# Minibinder variants against the ribonuclease P protein component

The target was the ribonuclease P protein component from a Bacteroidota bacterium.

Target sequence: MAGHRNIGSAQSQSFSKAERLNSKKLMDELFNKGSSFVLYPFRVYWMKHEQPVPSKVQVLISVPKKNFPLAVDRNRIKRLMREAYRKNKFLIIDSMNGNEKNLAVAFLFTGKNLSPQNLTPNPSLKQRGMATQKKSSVKNLPQYKLVEEKMIEALNQLSKNSLK

Starting binder: HKSLKEFLEEIEKSFDGLELKTDDTIEGYFQFKHGLQKFQIAAKKEATGGEGVSEREREQLGPDVTLEQAEAYVLEVLDDFEEAIAKQEAQ

Folding the sequences together gives this model.
């Protein structure tokens, strides 16, 4: 499973490797000087920049273990978010085509499924935390319709923020 | 100097030459930096009684996050990232 290649090719509607935010430097800058906003269930970090990258808009999608200890749940949420982004990315790509700068974006799924069960008070248990955190279930996962609706809202906000 | 803060700074620097080749290491790095930022803000808040923490930092930390919780979280995401690195290097 860890070796499962996300074939984000034609099936994912061209959410290609070039479109993925994978630069340590850009991720660091995103936290240090980027902007963010909350559109439940997302927190969205974004920054215009001039570093050479293979795509005008690069995106990272992240689902923290804190709220979803089971990998199957996190992977399902990530698939929903990737699909919603793939189908609607024209909203931000069209906005950025005329911009001389590039855009780095991170979508962090912060939707509350539960309490803060991913934080353990005993650090010695941290290596087993994901195996012992079984609070999430399929019925608590977001539906695609909601994920897409909120992704569209987030992309519209990003388009508005990135003008000029 | 053996504070957790200094330990984490040394660990972060050790990743400077690391190439992120898989989705797991890319997300793992992002989550590690996210947890590290929360820890740094929580530690600053504890040390200053909240006076040295900007509004942007308070928003990034989030409500009701204690230093103990931020510490546990950053160590958890560090372990996860190191596991992702190990899997990457085995390939």
């Amino acid at each position: 499973m860890a070796g499962h290649r996300n074939i984000g090719s034609a099936q994912s509607q061209s959410f290609s490797k070039a479109e993925r935010l994978n630069s340590k430097k850009l991720m660091d800058e995103l936290f240090n000087k980027g902007s963010s906003f909350v559109l439940y269930p997302f927190r969205v970090y974004w920054m215009k920049h001039e570093q050479p990258v293979p795509s005008k808009v690069q995106v990272l999608i992240s689902v923290p273990k804190k709220n979803f200890p089971l990998a199957v749940d996190r992977n399902r949420i990530k698939r929903l978010m990737r699909e919603a982004y793939r189908k609607n990315k024209f909203l931000i790509i069209d906005s950025m085509n005329g911009n001389e700068k590039n855009l780095a974006v991170a979508f962090l799924f912060t939707g509350k499924n539960l309490s803060p069960q991913n934080l353990t008070p005993n650090p010695s248990l941290k290596q087993r935390g994901m195996a012992t955190q079984k609070k999430s279930s399929v019925k608590n996962l977001p539906q695609y319709k909601l994920v897409e609706e909120k992704m569209i809202e987030a992309l519209n906000q990003l388009s508005k923020n990135s003008l000029k | 100097h053996k504070s957790l803060k200094e330990f984490l700074e040394e660990i972060e620097k050790s990743f400077d030459g690391l190439e992120l080749k898989t989705d797991d290491t890319i997300e793992g790095y992002f989550q590690f930096k996210h947890g590290l930022q929360k820890f740094q803000i929580a530690a600053k808040k504890e040390a200053t009684g909240g006076e040295g923490v900007s509004e942007r930092e308070r928003e990034q930390l989030g409500p009701d996050v204690t230093l103990e919780q931020a510490e546990a979280y950053v160590l958890e995401v560090l372990d996860d990232f190191e596991e992702a690195i190990a899997k990457q290097e085995a390939q």

Every structure and binding outcome here was computed, not measured.

## 1. Tyr29→Glu/Ala72→Ser

Binder Tyr29, in helix 2, lay against target Lys24, Met27 and Asp28 and hydrogen-bonded to Asp28; Ala72, in helix 4, made no lasting contact. The predicted effect on binding, judged against the starting design as incumbent, was a large reduction. No reliable bound arrangement emerged. Replacing the ring with a negative charge beside target Asp28 was the likelier cause, though it was not isolated.

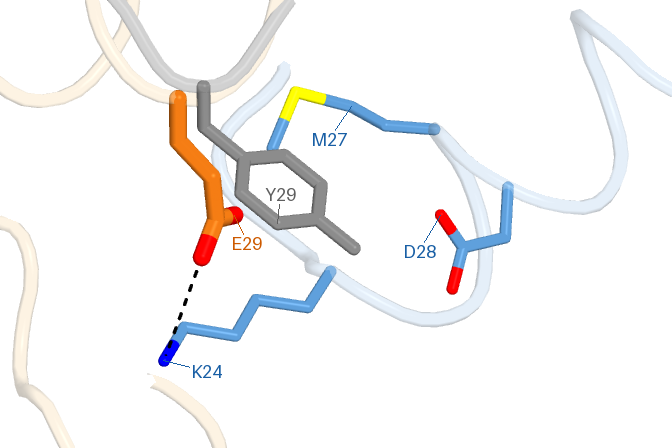
Tyr29→Glu with target Lys24, Met27 and Asp28; close-ups show the old side chain gray, the new one orange and target residues blue. Here and below, any dashes link polar atoms that lie close in one sampled model; the text goes by what most predictions agree on, which may be fewer bonds.

## 2. Leu20→Tyr/Glu68→Lys

Binder Leu20, in the loop before helix 2, rested against target Lys24; Glu68, in helix 4, was outside the interface. Following these changes, the modelled complex was far less stable. Tyr20 still touched target Lys24, but the backbone hydrogen bonds from binder Phe15, Asp16 and Leu18 to that lysine disappeared, although Asp16 gained a salt bridge to it. The bulky ring may have displaced the loop; Lys68 made no contact.

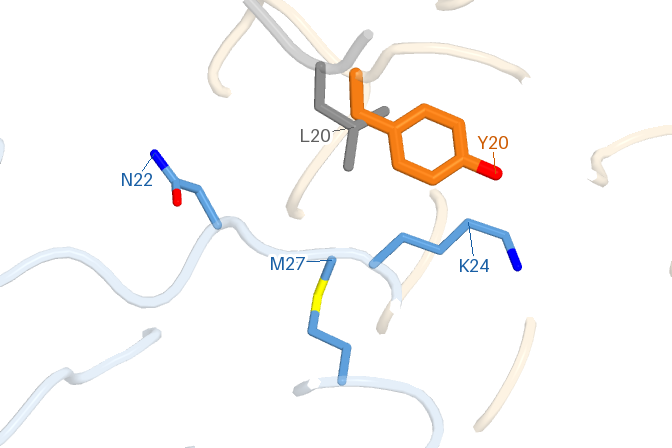
Leu20→Tyr with target Asn22, Lys24 and Met27.

## 3. Glu68→Ala

Binder Glu68 had no persistent partner on the target. This variant was predicted to bind about as tightly as the incumbent. Ala68 also made no contact, suggesting that the negative charge here was dispensable.

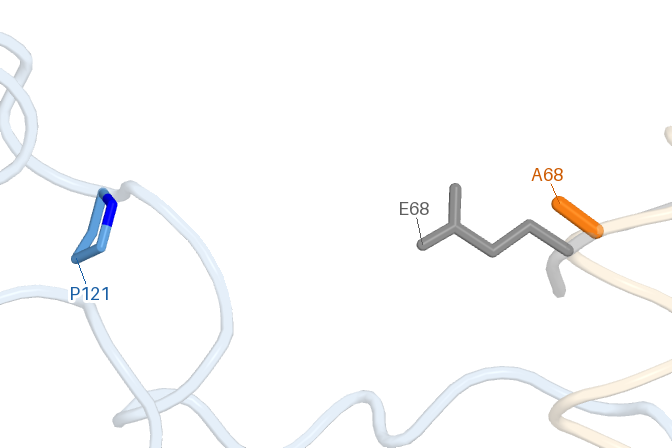
Glu68→Ala with target Pro121.

## 4. Ile26→Val/Gln69→Trp

Binder Ile26, in helix 2, touched target Asn22; Gln69, in helix 4, had no regular contact. With both changes, the modelled complex seemed just as tightly bound. Valine, similarly branched but smaller, kept the Asn22 contact, and Trp69 reached target Lys66 without evident benefit.

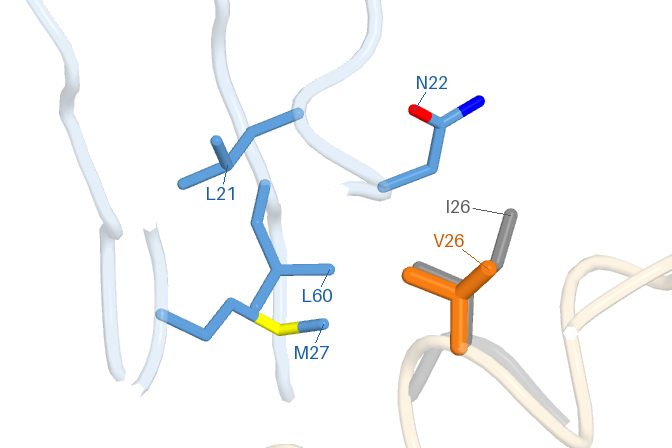
Ile26→Val with target Leu21, Asn22, Met27 and Leu60.

## 5. Leu18→His/Gln31→Met

Binder loop residue Leu18 hydrogen-bonded through its backbone to target Lys24, while Gln31, in helix 2, hydrogen-bonded to target Ser62 and the Val63 backbone. In this variant, predicted binding was about as strong as in the incumbent. His18 kept the backbone bond. Met31 exchanged hydrogen bonds for nonpolar contact with target Pro64 and Leu108, apparently an even trade.

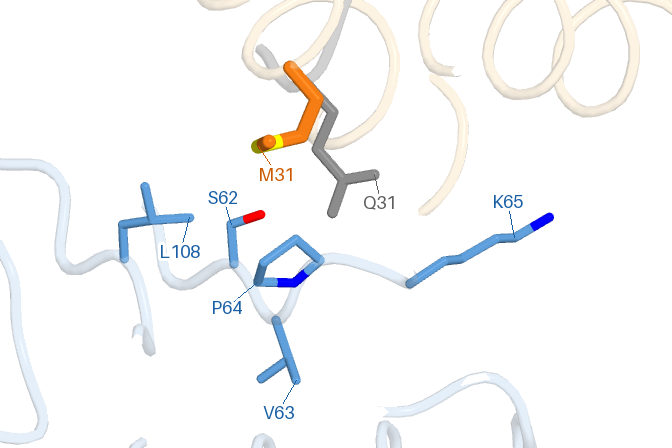
Gln31→Met with target Ser62, Val63, Pro64, Lys65 and Leu108.

## 6. Leu20→Pro

Binder Leu20 leaned on target Lys24 from the loop. The computed effect of proline on binding was a large reduction from the incumbent. Pro20 still touched that lysine, so the contacts did not explain the loss. Proline restricts the backbone and lacks an amide hydrogen, which may have strained the loop.

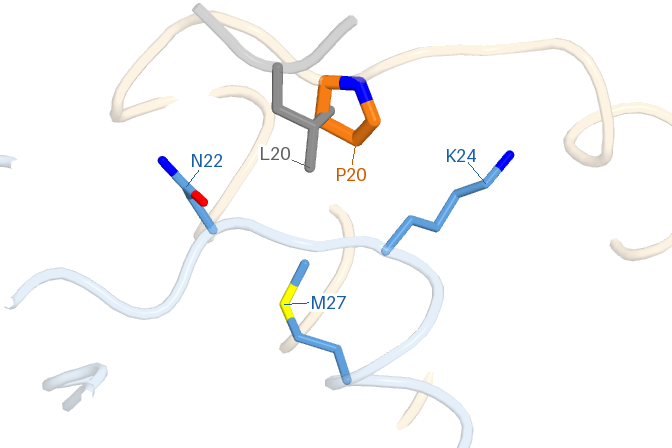
Leu20→Pro with target Asn22, Lys24 and Met27.

## 7. Leu20→Arg/Ile26→Arg

Binder Leu20 and Ile26 contacted target Lys24 and Asn22, respectively. Following the double change, the complex was predicted to be much less stable. The binder could not be placed with confidence. Positive charges near target Arg20 and Lys24 plausibly caused repulsion, but neither change could be blamed alone.

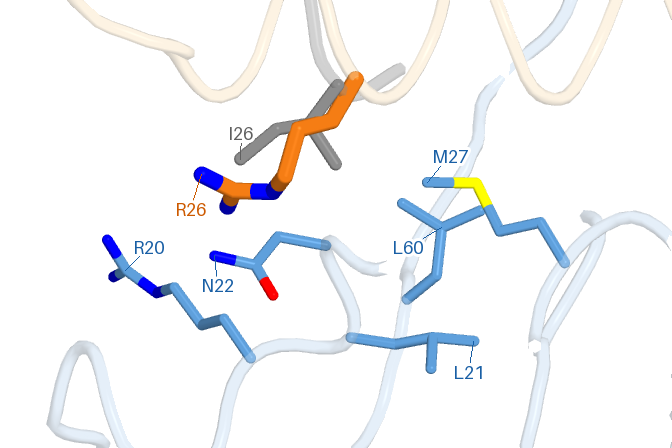
Ile26→Arg with target Arg20, Leu21, Asn22, Met27 and Leu60.

## 8. Glu27→Trp/Leu75→Gln

Binder Glu27, in helix 2, sat against target Ser62, hydrogen-bonded to it and the Val63 backbone, and formed a salt bridge with Lys78. Binder Leu75, in helix 4, was outside the interface. The variant was expected to bind far less tightly than the incumbent. Its position on the target was uncertain. Tryptophan probably could not replace the carboxylate in this polar site, though Gln75 might also have disturbed the fold.

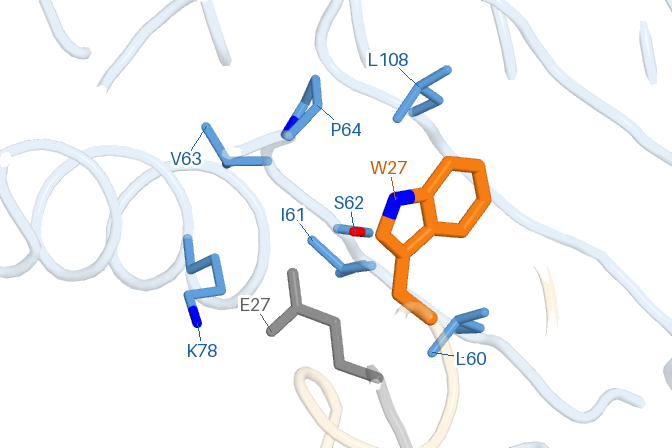
Glu27→Trp with target Leu60, Ile61, Ser62, Val63, Pro64, Lys78 and Leu108.

## 9. Glu27→Arg/Lys33→Leu

Binder Glu27 paired with target Lys78, while Lys33, also in helix 2, formed a salt bridge with target Asp28 and touched Phe31. With these changes, the modelled complex seemed far more loosely bound. No dependable binding geometry was found. Both charge pairs had been removed, and Arg27 would probably have repelled target Lys78.

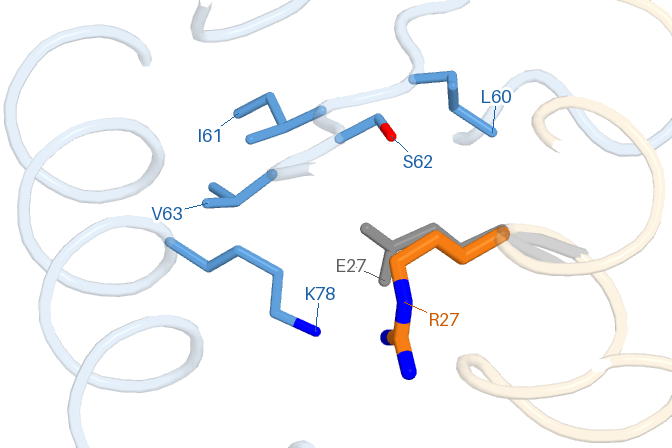
Glu27→Arg, laid onto the earlier design's pose, with target Leu60, Ile61, Ser62, Val63 and Lys78.

## 10. Glu27→Lys

Binder Glu27 linked target Ser62, Val63 and Lys78. In the lysine variant, predicted binding was much weaker than in the incumbent. Again the binder had no well-defined placement. This change stood alone, supporting the inference that the site needed a negatively charged hydrogen-bond acceptor.

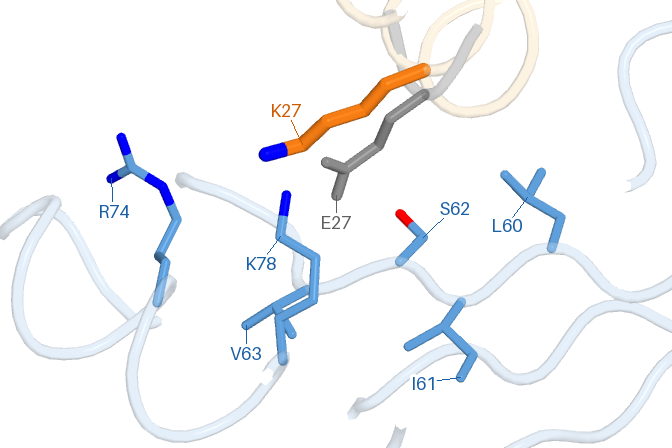
Glu27→Lys with target Leu60, Ile61, Ser62, Val63, Arg74 and Lys78.

## 11. Leu20→Ile/Glu59→Asp

Binder Leu20 touched target Lys24; Glu59, in helix 3, held target Arg43 by a salt bridge and a backbone hydrogen bond. The predicted effect on binding, relative to the incumbent, was neutral. Ile20 kept its contact, and Asp59 kept both interactions while adding a hydrogen bond to target Ser36. Preserving each side chain's character probably explained the tolerance.

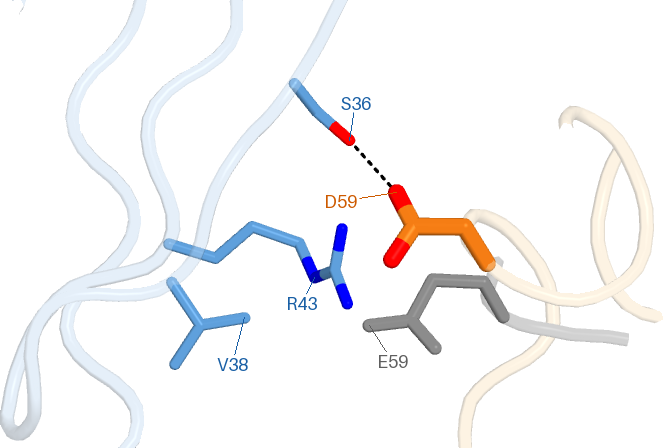
Glu59→Asp with target Ser36, Val38 and Arg43.

## 12. Lys33→Phe/Asp79→Ser

Binder Lys33 paired with target Asp28 and lay against Phe31; binder Asp79, in helix 4, had no stable contact. Following these changes, the computed complex was less stable. Phe33 touched target Asp28, Phe31 and Asn32, while Ser79 made no contact. Neighbouring interactions shifted, with binder Phe30 leaving target Tyr45 and Ser62 for Leu108. The added nonpolar contact probably did not repay the lost salt bridge.

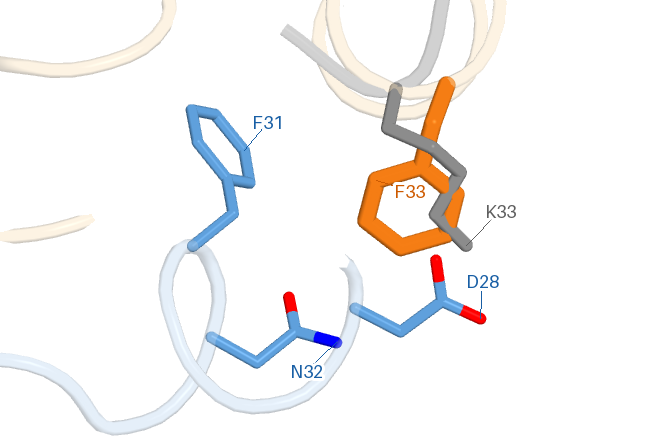
Lys33→Phe with target Asp28, Phe31 and Asn32.

## 13. Gln37→Ser/Glu59→Asp

Binder Gln37, in helix 2, touched target Phe31 and hydrogen-bonded to its backbone; binder Glu59 engaged target Arg43. The variant was predicted to bind more tightly and became the incumbent, carrying both changes forward. Ser37 only grazed target Phe31, and Asp59 kept just the backbone bond to Arg43, so these contacts did not explain the gain. Asp59 had been neutral alongside Ile20, hinting at a role for Ser37, but neither change was tested alone.

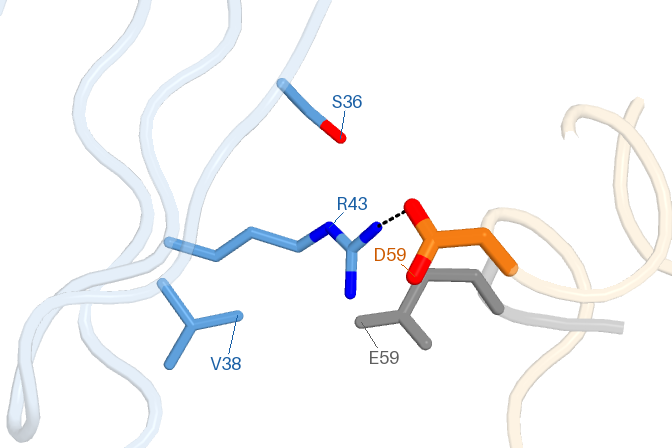
Glu59→Asp with target Ser36, Val38 and Arg43.

## 14. His34→Trp/Ser37→Glu

In the incumbent's helix 2, His34 touched target Phe31 and hydrogen-bonded to Tyr45, while Ser37 brushed Phe31. With these changes, the predicted complex seemed much more loosely bound. Yet Trp34 kept those interactions and spread across target Tyr45, Pro64, Leu108 and Thr110, and Glu37 still skimmed Phe31. The contacts gave no clear reason; crowding by the larger side chains was one possibility.

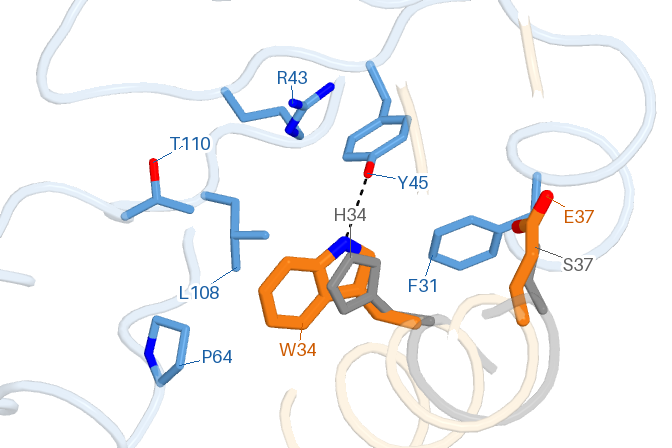
His34→Trp/Ser37→Glu with target Phe31, Arg43, Tyr45, Pro64, Leu108 and Thr110.

## 15. Lys38→Leu

Binder Lys38, in helix 2, made no sustained contact with the target. In the leucine variant, predicted binding was stronger, and it became the incumbent. Leu38 did not touch the target either, but binder Arg56 gained a hydrogen bond to the backbone of target Asn32. The benefit was presumably indirect, perhaps from steadier binder helices or less positive charge near a basic target.

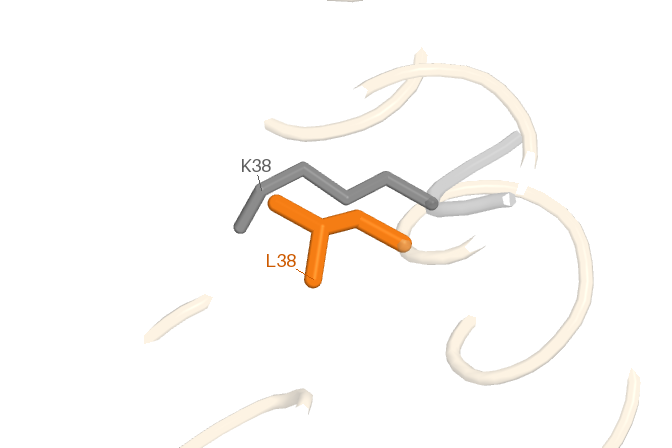
Lys38→Leu, with no target residue close enough to be drawn.

## 16. Tyr29→Gln

Binder Tyr29 covered target Lys24, Met27 and Asp28, hydrogen-bonding to the last. The modelled effect on binding, judged against the incumbent, was a large reduction. Gln29 reached only Lys24. Binder Ser37 and Gln60 also lost their contacts with target Phe31, and binder Arg56 its hydrogen bond to Asn32. Since neutral glutamine fared badly alone, the missing tyrosine could also account for the earlier glutamate result.

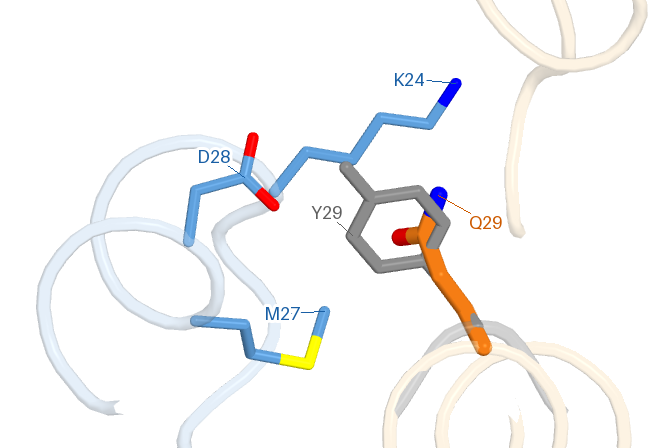
Tyr29→Gln with target Lys24, Met27 and Asp28.

## 17. Leu20→Ile/Glu27→Lys

Binder Leu20 still met target Lys24, and binder Glu27 still bridged target Ser62, Val63 and Lys78. Following these changes, the complex was predicted to be far less stable. No trustworthy bound structure resulted. Ile20 had been tolerated earlier and Lys27 had been damaging alone, making the charge reversal the probable cause.

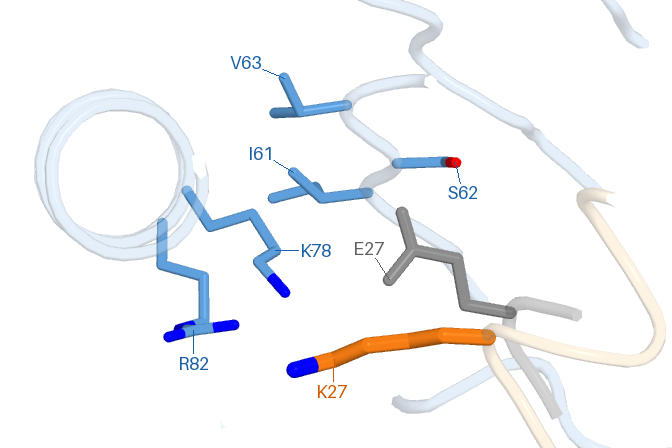
Glu27→Lys with target Ile61, Ser62, Val63, Lys78 and Arg82.

## 18. Leu20→Val/Arg56→Leu

Binder Leu20 contacted target Lys24. Binder Arg56, in helix 3, lay against target Asn32 and hydrogen-bonded to the backbone of Phe31 and Asn32. The variant was expected to bind much less tightly than the incumbent. Val20 kept its contact, but Leu56 made none, and binder His34, Ser37 and Gln60 lost interactions with target Tyr45 or Phe31. Leucine's inability to donate side-chain hydrogen bonds was the likelier cause, though valine might have contributed.

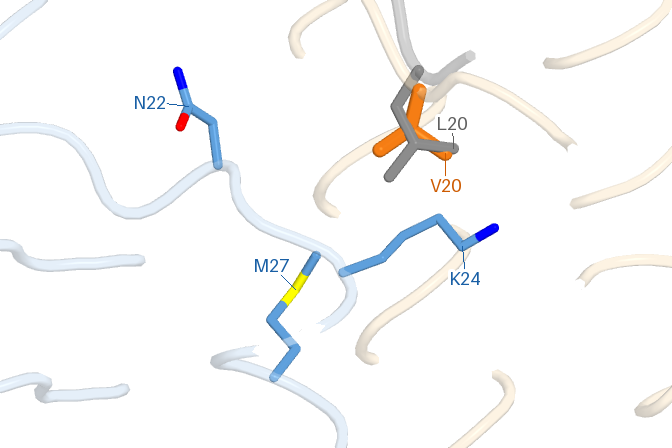
Leu20→Val with target Asn22, Lys24 and Met27.

## The final design and what the target favored

The best design was variant 15, carrying Gln37→Ser/Lys38→Leu/Glu59→Asp. It was predicted to bind far better than the starting design, with a confidently modelled interface.

Final binder: HKSLKEFLEEIEKSFDGLELKTDDTIEGYFQFKHGLSLFQIAAKKEATGGEGVSERERDQLGPDVTLEQAEAYVLEVLDDFEEAIAKQEAQ

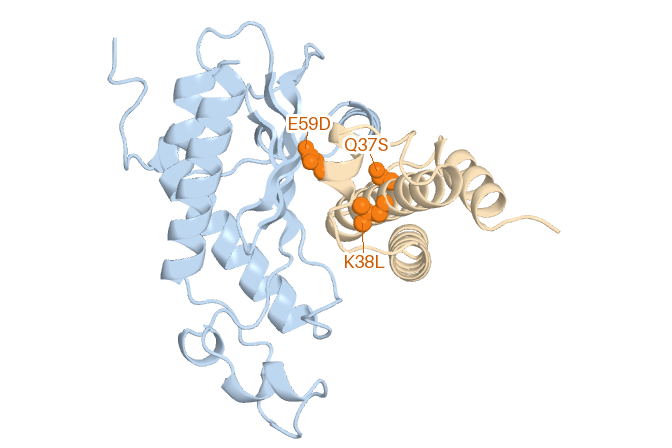
The whole final complex, with the target pale blue, the binder pale orange and the side chains that differ from the start as orange spheres.

The predictions favored an interface carried by binder helix 2, with glutamate at 27 for target Ser62, Val63 and Lys78, and tyrosine at 29 across target Lys24, Met27 and Asp28. Binder Phe30, never varied, occupied the largely nonpolar patch of target Met27, Phe31, Leu60 and Ala106. Paired changes gave less direct support to lysine at binder position 33 for target Asp28, histidine at 34 for Tyr45, and arginine at 56 for the Phe31 and Asn32 backbone.

The binder loop beside target Lys24 appeared to prefer leucine or isoleucine at 20. Binder positions 18, 26, 31, 68 and 69 allowed some substitution. The predicted gains came from the shorter Ser37/Asp59 pair and from Leu38, outside the interface.

The predictions argued against reversing the charge of binder Glu27, replacing Tyr29 with a non-aromatic polar residue, or putting proline at 20. Variants with new aromatic rings at binder positions 20, 27, 33 or 34 also fared worse, always alongside another change, even when the ring added contacts.